Substitutions in a minibinder against UPF0303 protein Back11_45740

The target was the UPF0303 protein Back11_45740 from Bacillales, or possibly one domain of it: MEDTKALLEQLKREEAILKFDSFTNETALQVGAKLVEVALQQNLPVTIDISRGDLQLFRATLPNSTKDADSWIRRKNRVVNQFSQSSYLIGTRMKLLNMTMQEFALLDPMEYAANGGAFPIVVENAGFIGTITVAGLSQEEDHELVITVLKQFLNKEV

The starting binder was an 84-residue miniprotein: SAFQKIKAWFLKYIDRLKEVYPDPENDKYLKKEKKKVKKMLEVYEKKLKAGMSGKKVLEILKKEKMKLINKGDKFDDEVLAREQ

Predicted starting complex, target first:
Amino acid sequence: MEDTKALLEQLKREEAILKFDSFTNETALQVGAKLVEVALQQNLPVTIDISRGDLQLFRATLPNSTKDADSWIRRKNRVVNQFSQSSYLIGTRMKLLNMTMQEFALLDPMEYAANGGAFPIVVENAGFIGTITVAGLSQEEDHELVITVLKQFLNKEV
Amino acid sequence: SAFQKIKAWFLKYIDRLKEVYPDPENDKYLKKEKKKVKKMLEVYEKKLKAGMSGKKVLEILKKEKMKLINKGDKFDDEVLAREQ
Repeated sequence: MEDTKALLEQLKREEAILKFDSFTNETALQVGAKLVEVALQQNLPVTIDISRGDLQLFRATLPNSTKDADSWIRRKNRVVNQFSQSSYLIGTRMKLLNMTMQEFALLDPMEYAANGGAFPIVVENAGFIGTITVAGLSQEEDHELVITVLKQFLNKEV
Repeated sequence: SAFQKIKAWFLKYIDRLKEVYPDPENDKYLKKEKKKVKKMLEVYEKKLKAGMSGKKVLEILKKEKMKLINKGDKFDDEVLAREQ
């Protein structure tokens, strides 16, 4: 309970701070390239996706990533698009409430994966516009890779 | 029924928040919210019985569900800040 509350507070702080002043197709390329660079340096077998709704802005499947990552990305993105919050934050709220996705939001857990790795793109003065997503590691590691890159890219501390 | 399922959802969600945040101040707030939700559900149950489309009622209640989830998110922020 207390560990879950502390994690929820941390995730809420990350999402309040890690916002963009603007987000263009070029921004997506720059963030995506940084994700690839960091993941390759650590030999991480991940797939990376950056999307604005139905528009895929960046996609990379790194060495040894598998087709399972594609399914995880779609299911994690559905959570972020539904709630405008990271898939890790939603999963943590569900854990705190001791609820399944069906109980929490009346959504199919086969289509909505509340597991870390998908993060909302929020633009100051425009709000939520899309998703930055990593799949292929543990949920904690998927989420942390995104956070690490966003802290560096945005030059922000969390 | 679909109505009974979403009605149960509203009440369970608030009860779970009361279990997580049992302090008397939080409990008082959440009891007040539960009372508001019960009144809303009574309104739509009456409208359903009076012939309003079940699909329309469910559409409205799905929007109210998202409002409550968002309100719960803000409530989490407030409580967690106080517990710091």

All structures and binding effects described here were inferred by computation rather than observed.

With R16->I in place, the first candidate was predicted to roughly match the starting binder. R16, in the binder's first helix, had packed against target L97 and M99, and isoleucine touched the same pair. Nearby, binder K12 and L17 lost their packing on that patch. Nonpolar contact seemed sufficient at position 16 in this setting, but brought no advantage, and the starting binder remained the current lead.

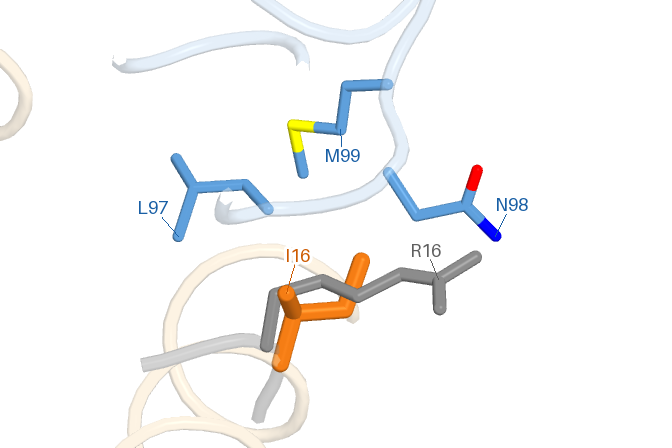
R16->I beside target L97, N98 and M99, with the old side chain in gray, the new one in orange and target residues in blue. Dashes in these pictures mark polar contacts in a single prediction; the text counts only contacts that most of the models share.

With Y13->F/K47->L/D73->Y, the binder appeared in the model to bind less tightly. Y13 had hydrogen-bonded to target R93 and packed on L97 and F104. D73, in the third helix, had formed a salt bridge with target K12 and a hydrogen bond with Q85, while K47, in the second, had no steady contact. The candidate could not be placed reliably on the target, so the responsible substitution was unclear. It was set aside.

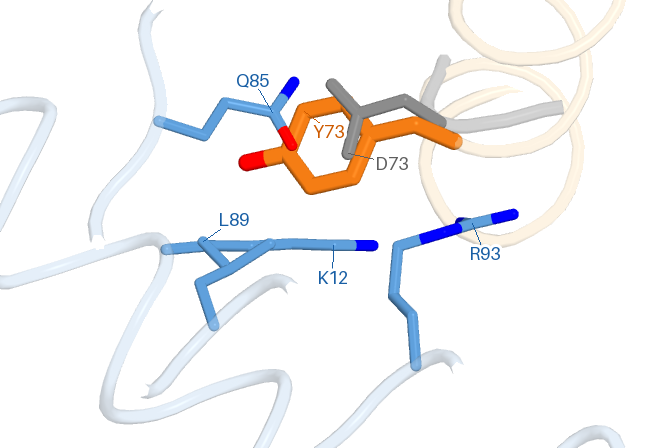
D73->Y with target K12, Q85, L89 and R93.

Following I6->M/W9->F/R16->Y, binding was expected to be weaker. I6 and W9 had both rested on target L106, and W9 also packed on F104 and hydrogen-bonded to the backbone of E103 and F104. Phenylalanine lacks the indole NH that can donate such bonds, but with no dependable model of the complex, its effect could not be separated from those at positions 6 and 16. The current lead was unchanged.

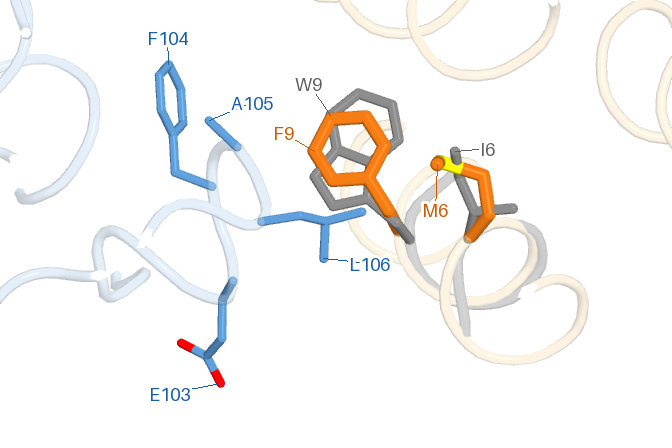
W9->F and I6->M near target E103, F104, A105 and L106, with the candidate laid onto the earlier design's pose.

K12->H/L17->E/Y21->R weakened predicted binding severely and was discarded. Binder K12 had formed a salt bridge with target E103, L17 had packed on L97, and the loop residue Y21 had lain against target K5. No trustworthy pose emerged. Each change had a plausible cost: histidine is a shorter, mostly neutral partner for glutamate, a carboxylate suits a leucine surface poorly, and arginine could repel the target's lysine.

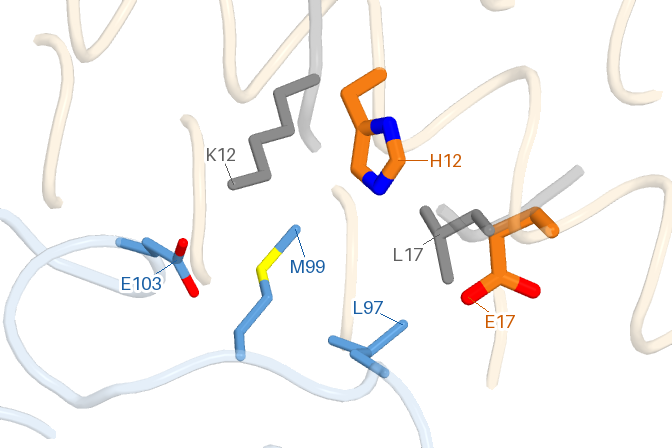
K12->H and L17->E with target L97, M99 and E103.

When R16->Q/I69->F/L80->K was made, computed binding fell sharply, and the starting binder was again retained. In the third helix, I69 had packed against target F83 and F104, and L80 against target K5, L8 and E9. The candidate's position on the target was uncertain. A ring may have crowded the space filled by I69, or lysine may have suited position 80 poorly, but neither was tested alone.

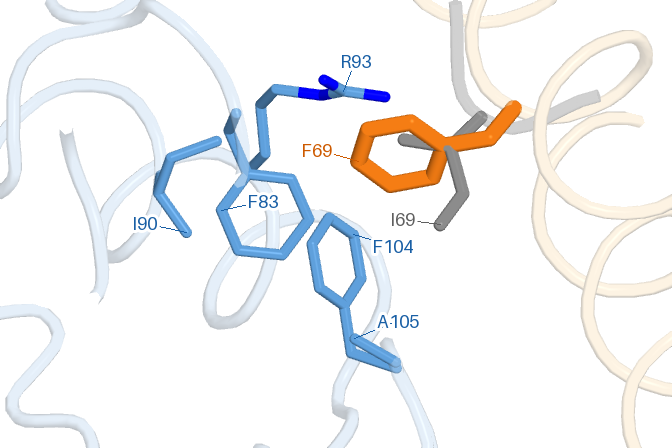
I69->F among target F83, I90, R93, F104 and A105.

With D73->F in place, the binder was predicted to outbind the current lead by a wide margin, and it became the new lead. The aspartate's polar bonds to target K12 and Q85 gave way to a ring packed against F83, Q85, I90, R93 and F104. Binder D77 picked up a salt bridge with R93, while Y13 lost its hydrogen bond to that residue. Burying a nonpolar ring among largely hydrophobic neighbors was evidently worth more than the polar bonds surrendered. Tyrosine had shown no such benefit, perhaps because its hydroxyl was hard to bury or because of the substitutions that accompanied it.

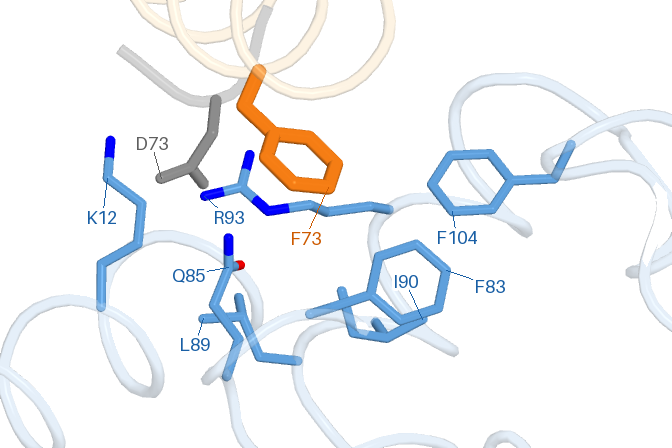
D73->F with target K12, F83, Q85, L89, I90, R93 and F104.

With W9->I/R16->W/D76->M, the modelled binder held the target far less tightly, and the candidate was dropped. I9 touched target E103 and L106 but lacked the tryptophan's packing on F104 and its hydrogen bond to the E103 backbone. W16 spread over L97, N98 and M99, losing the arginine's bond to the N98 backbone, and M76 only grazed R93. Binder K65 also lost its bond to the backbone of target A105. The added packing apparently did not offset these losses.

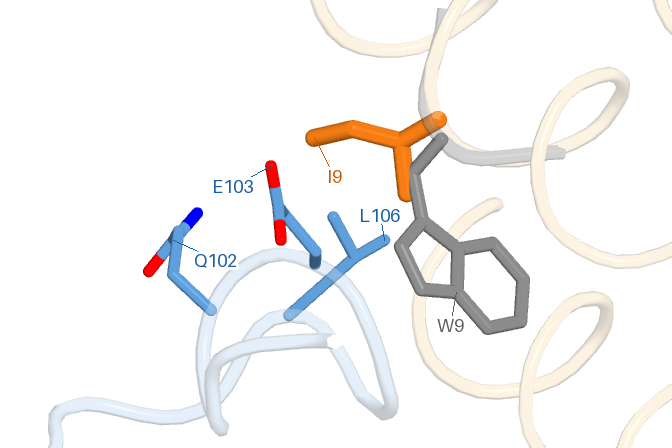
W9->I near target Q102, E103 and L106, with the old binder laid onto the new pose.

Following Y13->F/D76->V/L80->I, the binder was expected to bind more tightly, and all three substitutions were carried forward. In the current lead, Y13 had packed only on target M99; F13 reached L97, M99 and F104, and binder L17 gained contact with L97. V76 merely brushed L96 and L97, and I80 packed on target K5 as leucine had. Once the bond to R93 was gone, the tyrosine hydroxyl may have been a burden in a nonpolar patch. Y13->F had also appeared in a weaker candidate, however, and could not be given sole credit.

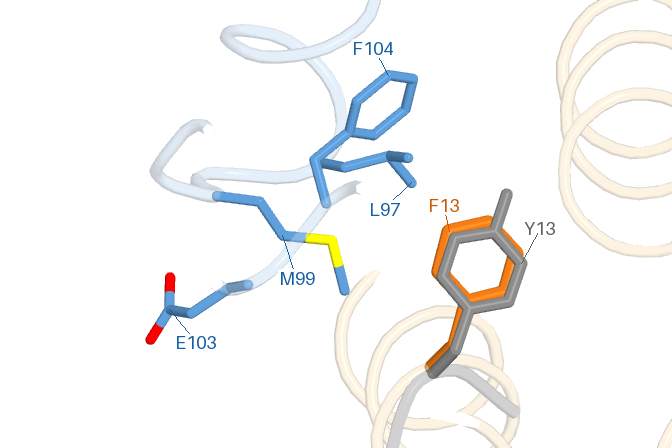
Y13->F with target L97, M99, E103 and F104.

F13->I/Y21->K/I69->V had little effect on predicted binding, and the current lead stood. I13 kept only the contact with target F104, and K21 lost the tyrosine's marginal touch on L96 and L97. V69 preserved the isoleucine's packing on F83, F104 and A105, suggesting that a slightly smaller branched side chain could serve. New contacts elsewhere, including binder F73 with target M94, may have balanced the losses.

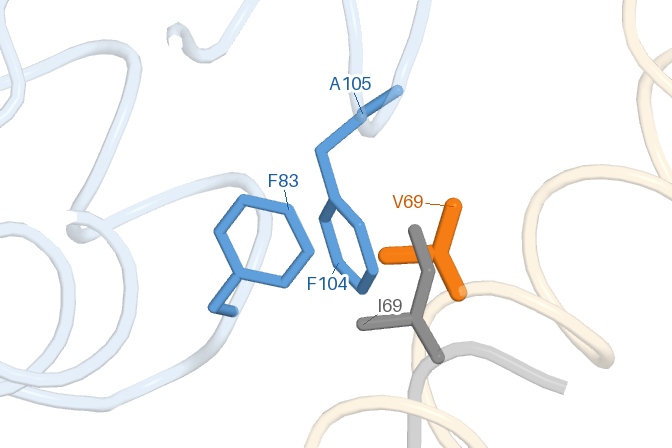
I69->V against target F83, F104 and A105.

When I69->K was made alone, computed binding dropped steeply, and the substitution was rejected. The isoleucine had sat against target F83, F104 and A105, whereas the lysine candidate found no convincing pose. The likely reason was the cost of stripping water from a charged amine in a nonpolar site with no countercharge.

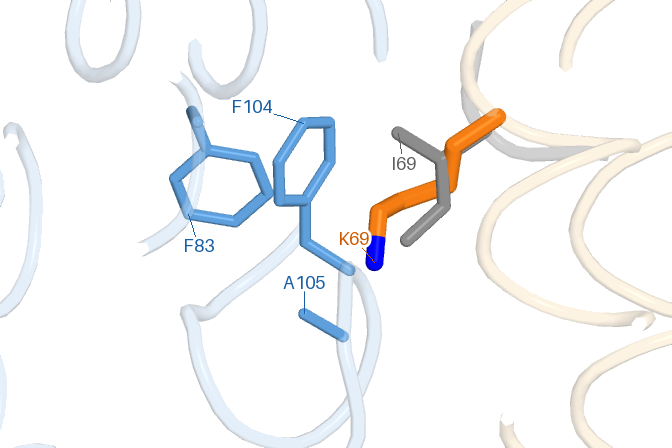
I69->K with target F83, F104 and A105.

With R16->E/K65->Y/E83->Q in place, the binder was predicted to fall far short of the current lead, which was kept. R16 had hydrogen-bonded to the backbone of target L97 and N98 and packed on M99; glutamate, which cannot donate to backbone carbonyls, scarcely reached N98. Y65 bonded to the backbone of target E103 instead of A105, and binder Q83 exchanged a salt bridge with target K5 for a hydrogen bond. Binder W9 also lost its hold on F104, so the damage may have had several sources.

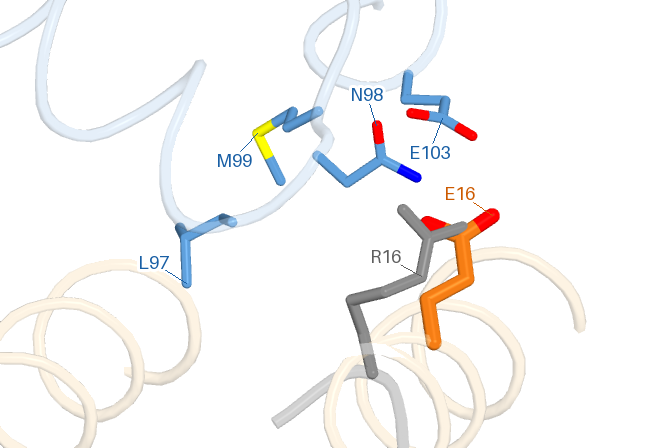
R16->E near target L97, N98, M99 and E103.

With R16->S/L17->I/I69->M, the binder appeared less tightly bound in the model and was not pursued. M69 retained the packing on target F83, F104 and A105. The short S16, however, lost the arginine's backbone bonds and hardly touched M99, while I17 only skimmed L97. This pointed to thinner coverage by the first helix, although a cost from the more flexible methionine could not be excluded.

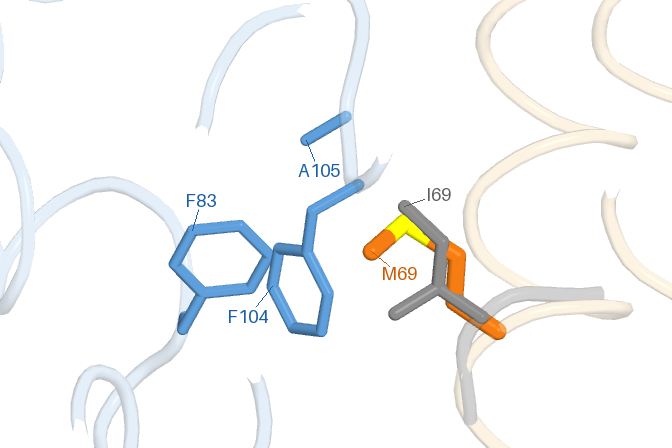
I69->M against target F83, F104 and A105.

Following K5->Q/W9->F/D77->E, binding was expected to be tighter, and this candidate became the current lead. Binder K5 had packed on target L106, whereas Q5 made no steady contact. F9 gave up the tryptophan's backbone bonds and its packing on F104, lying instead on Q102, E103 and L106, so those bonds were evidently dispensable in this context. E77 kept the salt bridges to target K12 and R93 but no longer sat close to the like charge of target E9. Relief of that repulsion may have helped, though the substitutions were not tested separately.

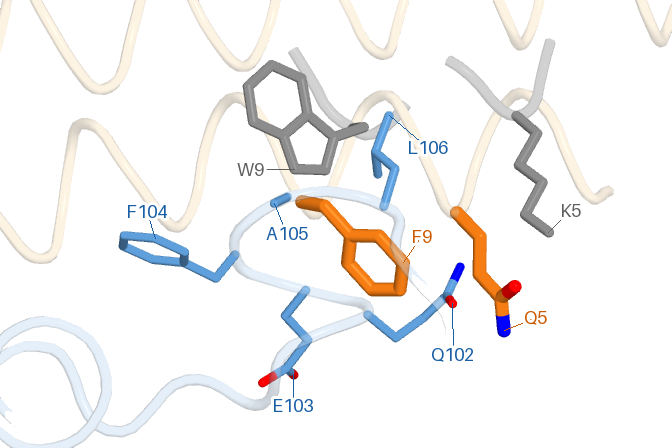
W9->F and K5->Q with target Q102, E103, F104, A105 and L106.

F13->P greatly weakened predicted binding and was not retained. Proline still touched target L97 and M99 but lost F104, and binder R16 lost its bond to the L97 backbone. Since an earlier candidate had tolerated isoleucine here despite reduced packing, size alone seemed an insufficient explanation. Proline has no backbone NH and probably distorted the first helix, which presented much of the binding surface.

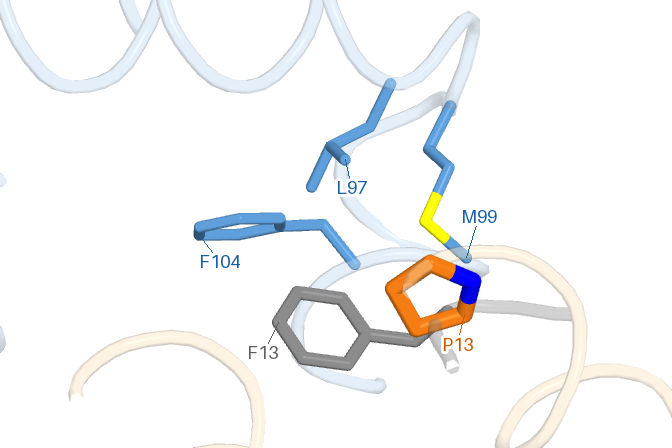
F13->P with target L97, M99 and F104.

When R16->W/Y21->L/K62->I was made, computed binding declined markedly, leaving the current lead in place. R16 had bonded to the backbone of target L96 and L97, K62 had packed on L106 and L107, and Y21 had only fringe contacts. No reliable complex was obtained, so the cause remained open. Both candidates carrying W16 had fared much worse, but each had included other changes.

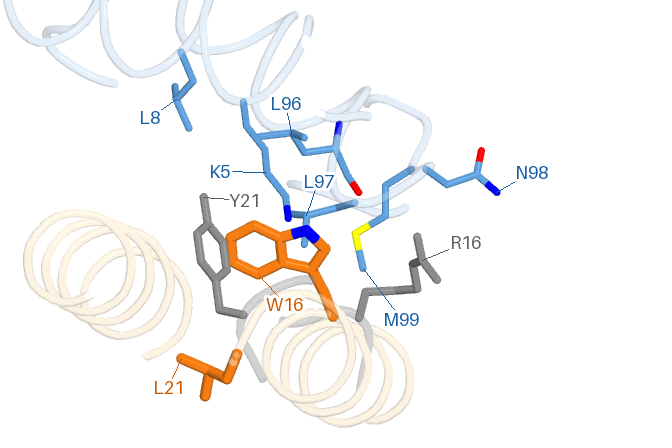
R16->W and Y21->L near target K5, L8, L96, L97, N98 and M99.

With I69->E in place, the binder was predicted to underperform the current lead badly, and the isoleucine was kept. I69 had packed on target F104 and A105, and the glutamate candidate could not be positioned with confidence. Together with the lysine result, this suggested that the site resisted burying a charge of either sign.

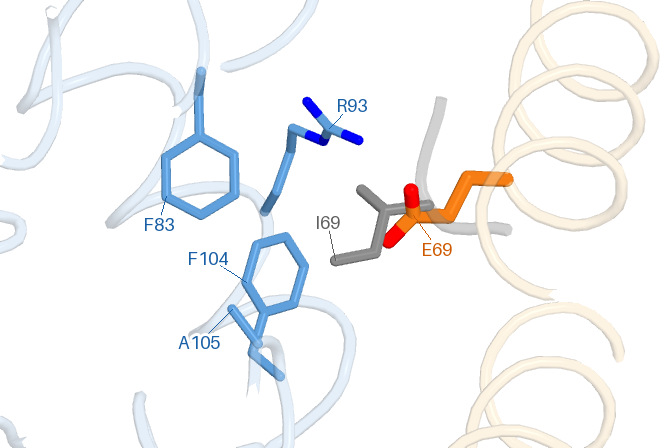
I69->E with target F83, R93, F104 and A105.

The best design overall carried K5->Q/W9->F/Y13->F/D73->F/D76->V/D77->E/L80->I. It was predicted to bind far better than the starting binder, through a confidently modelled interface. Its sequence was: SAFQQIKAFFLKFIDRLKEVYPDPENDKYLKKEKKKVKKMLEVYEKKLKAGMSGKKVLEILKKEKMKLINKGFKFVEEVIAREQ

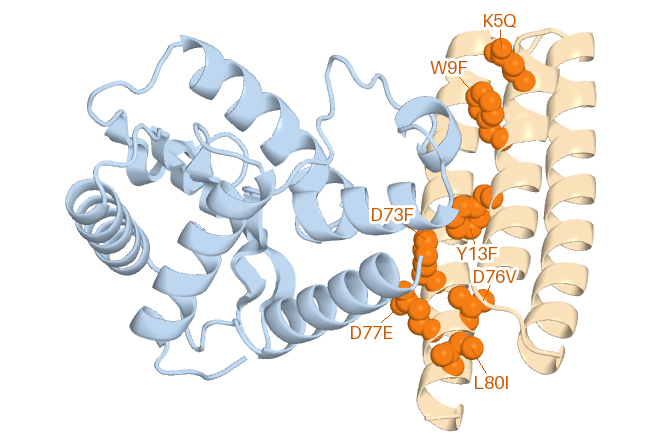
The whole final complex, with the target in pale blue, the binder in pale orange and side chains that differ from the start as orange spheres.

The predictions favored a nonpolar core, supplied by the binder's first and third helices, around target L97 and F104. Phenylalanine at binder position 73 was the one substitution shown alone to bring a large computed gain. Position 69 suited an aliphatic side chain, isoleucine or apparently valine, and position 13 suited phenylalanine, with isoleucine tolerated in combination. Binder I6 and an aromatic ring at position 9 covered target L106, while L17 and V20 covered L97.

At the rim, the models favored long charged side chains with suitable partners: binder K12 with target E103, binder E77 with target K12 and R93, and binder R16 and K65 with the target backbone. Isoleucine had matched arginine at position 16 in the starting binder, but every other replacement there occurred in a candidate predicted to be weaker. The clearest things to avoid were a charge at position 69 and a proline at position 13.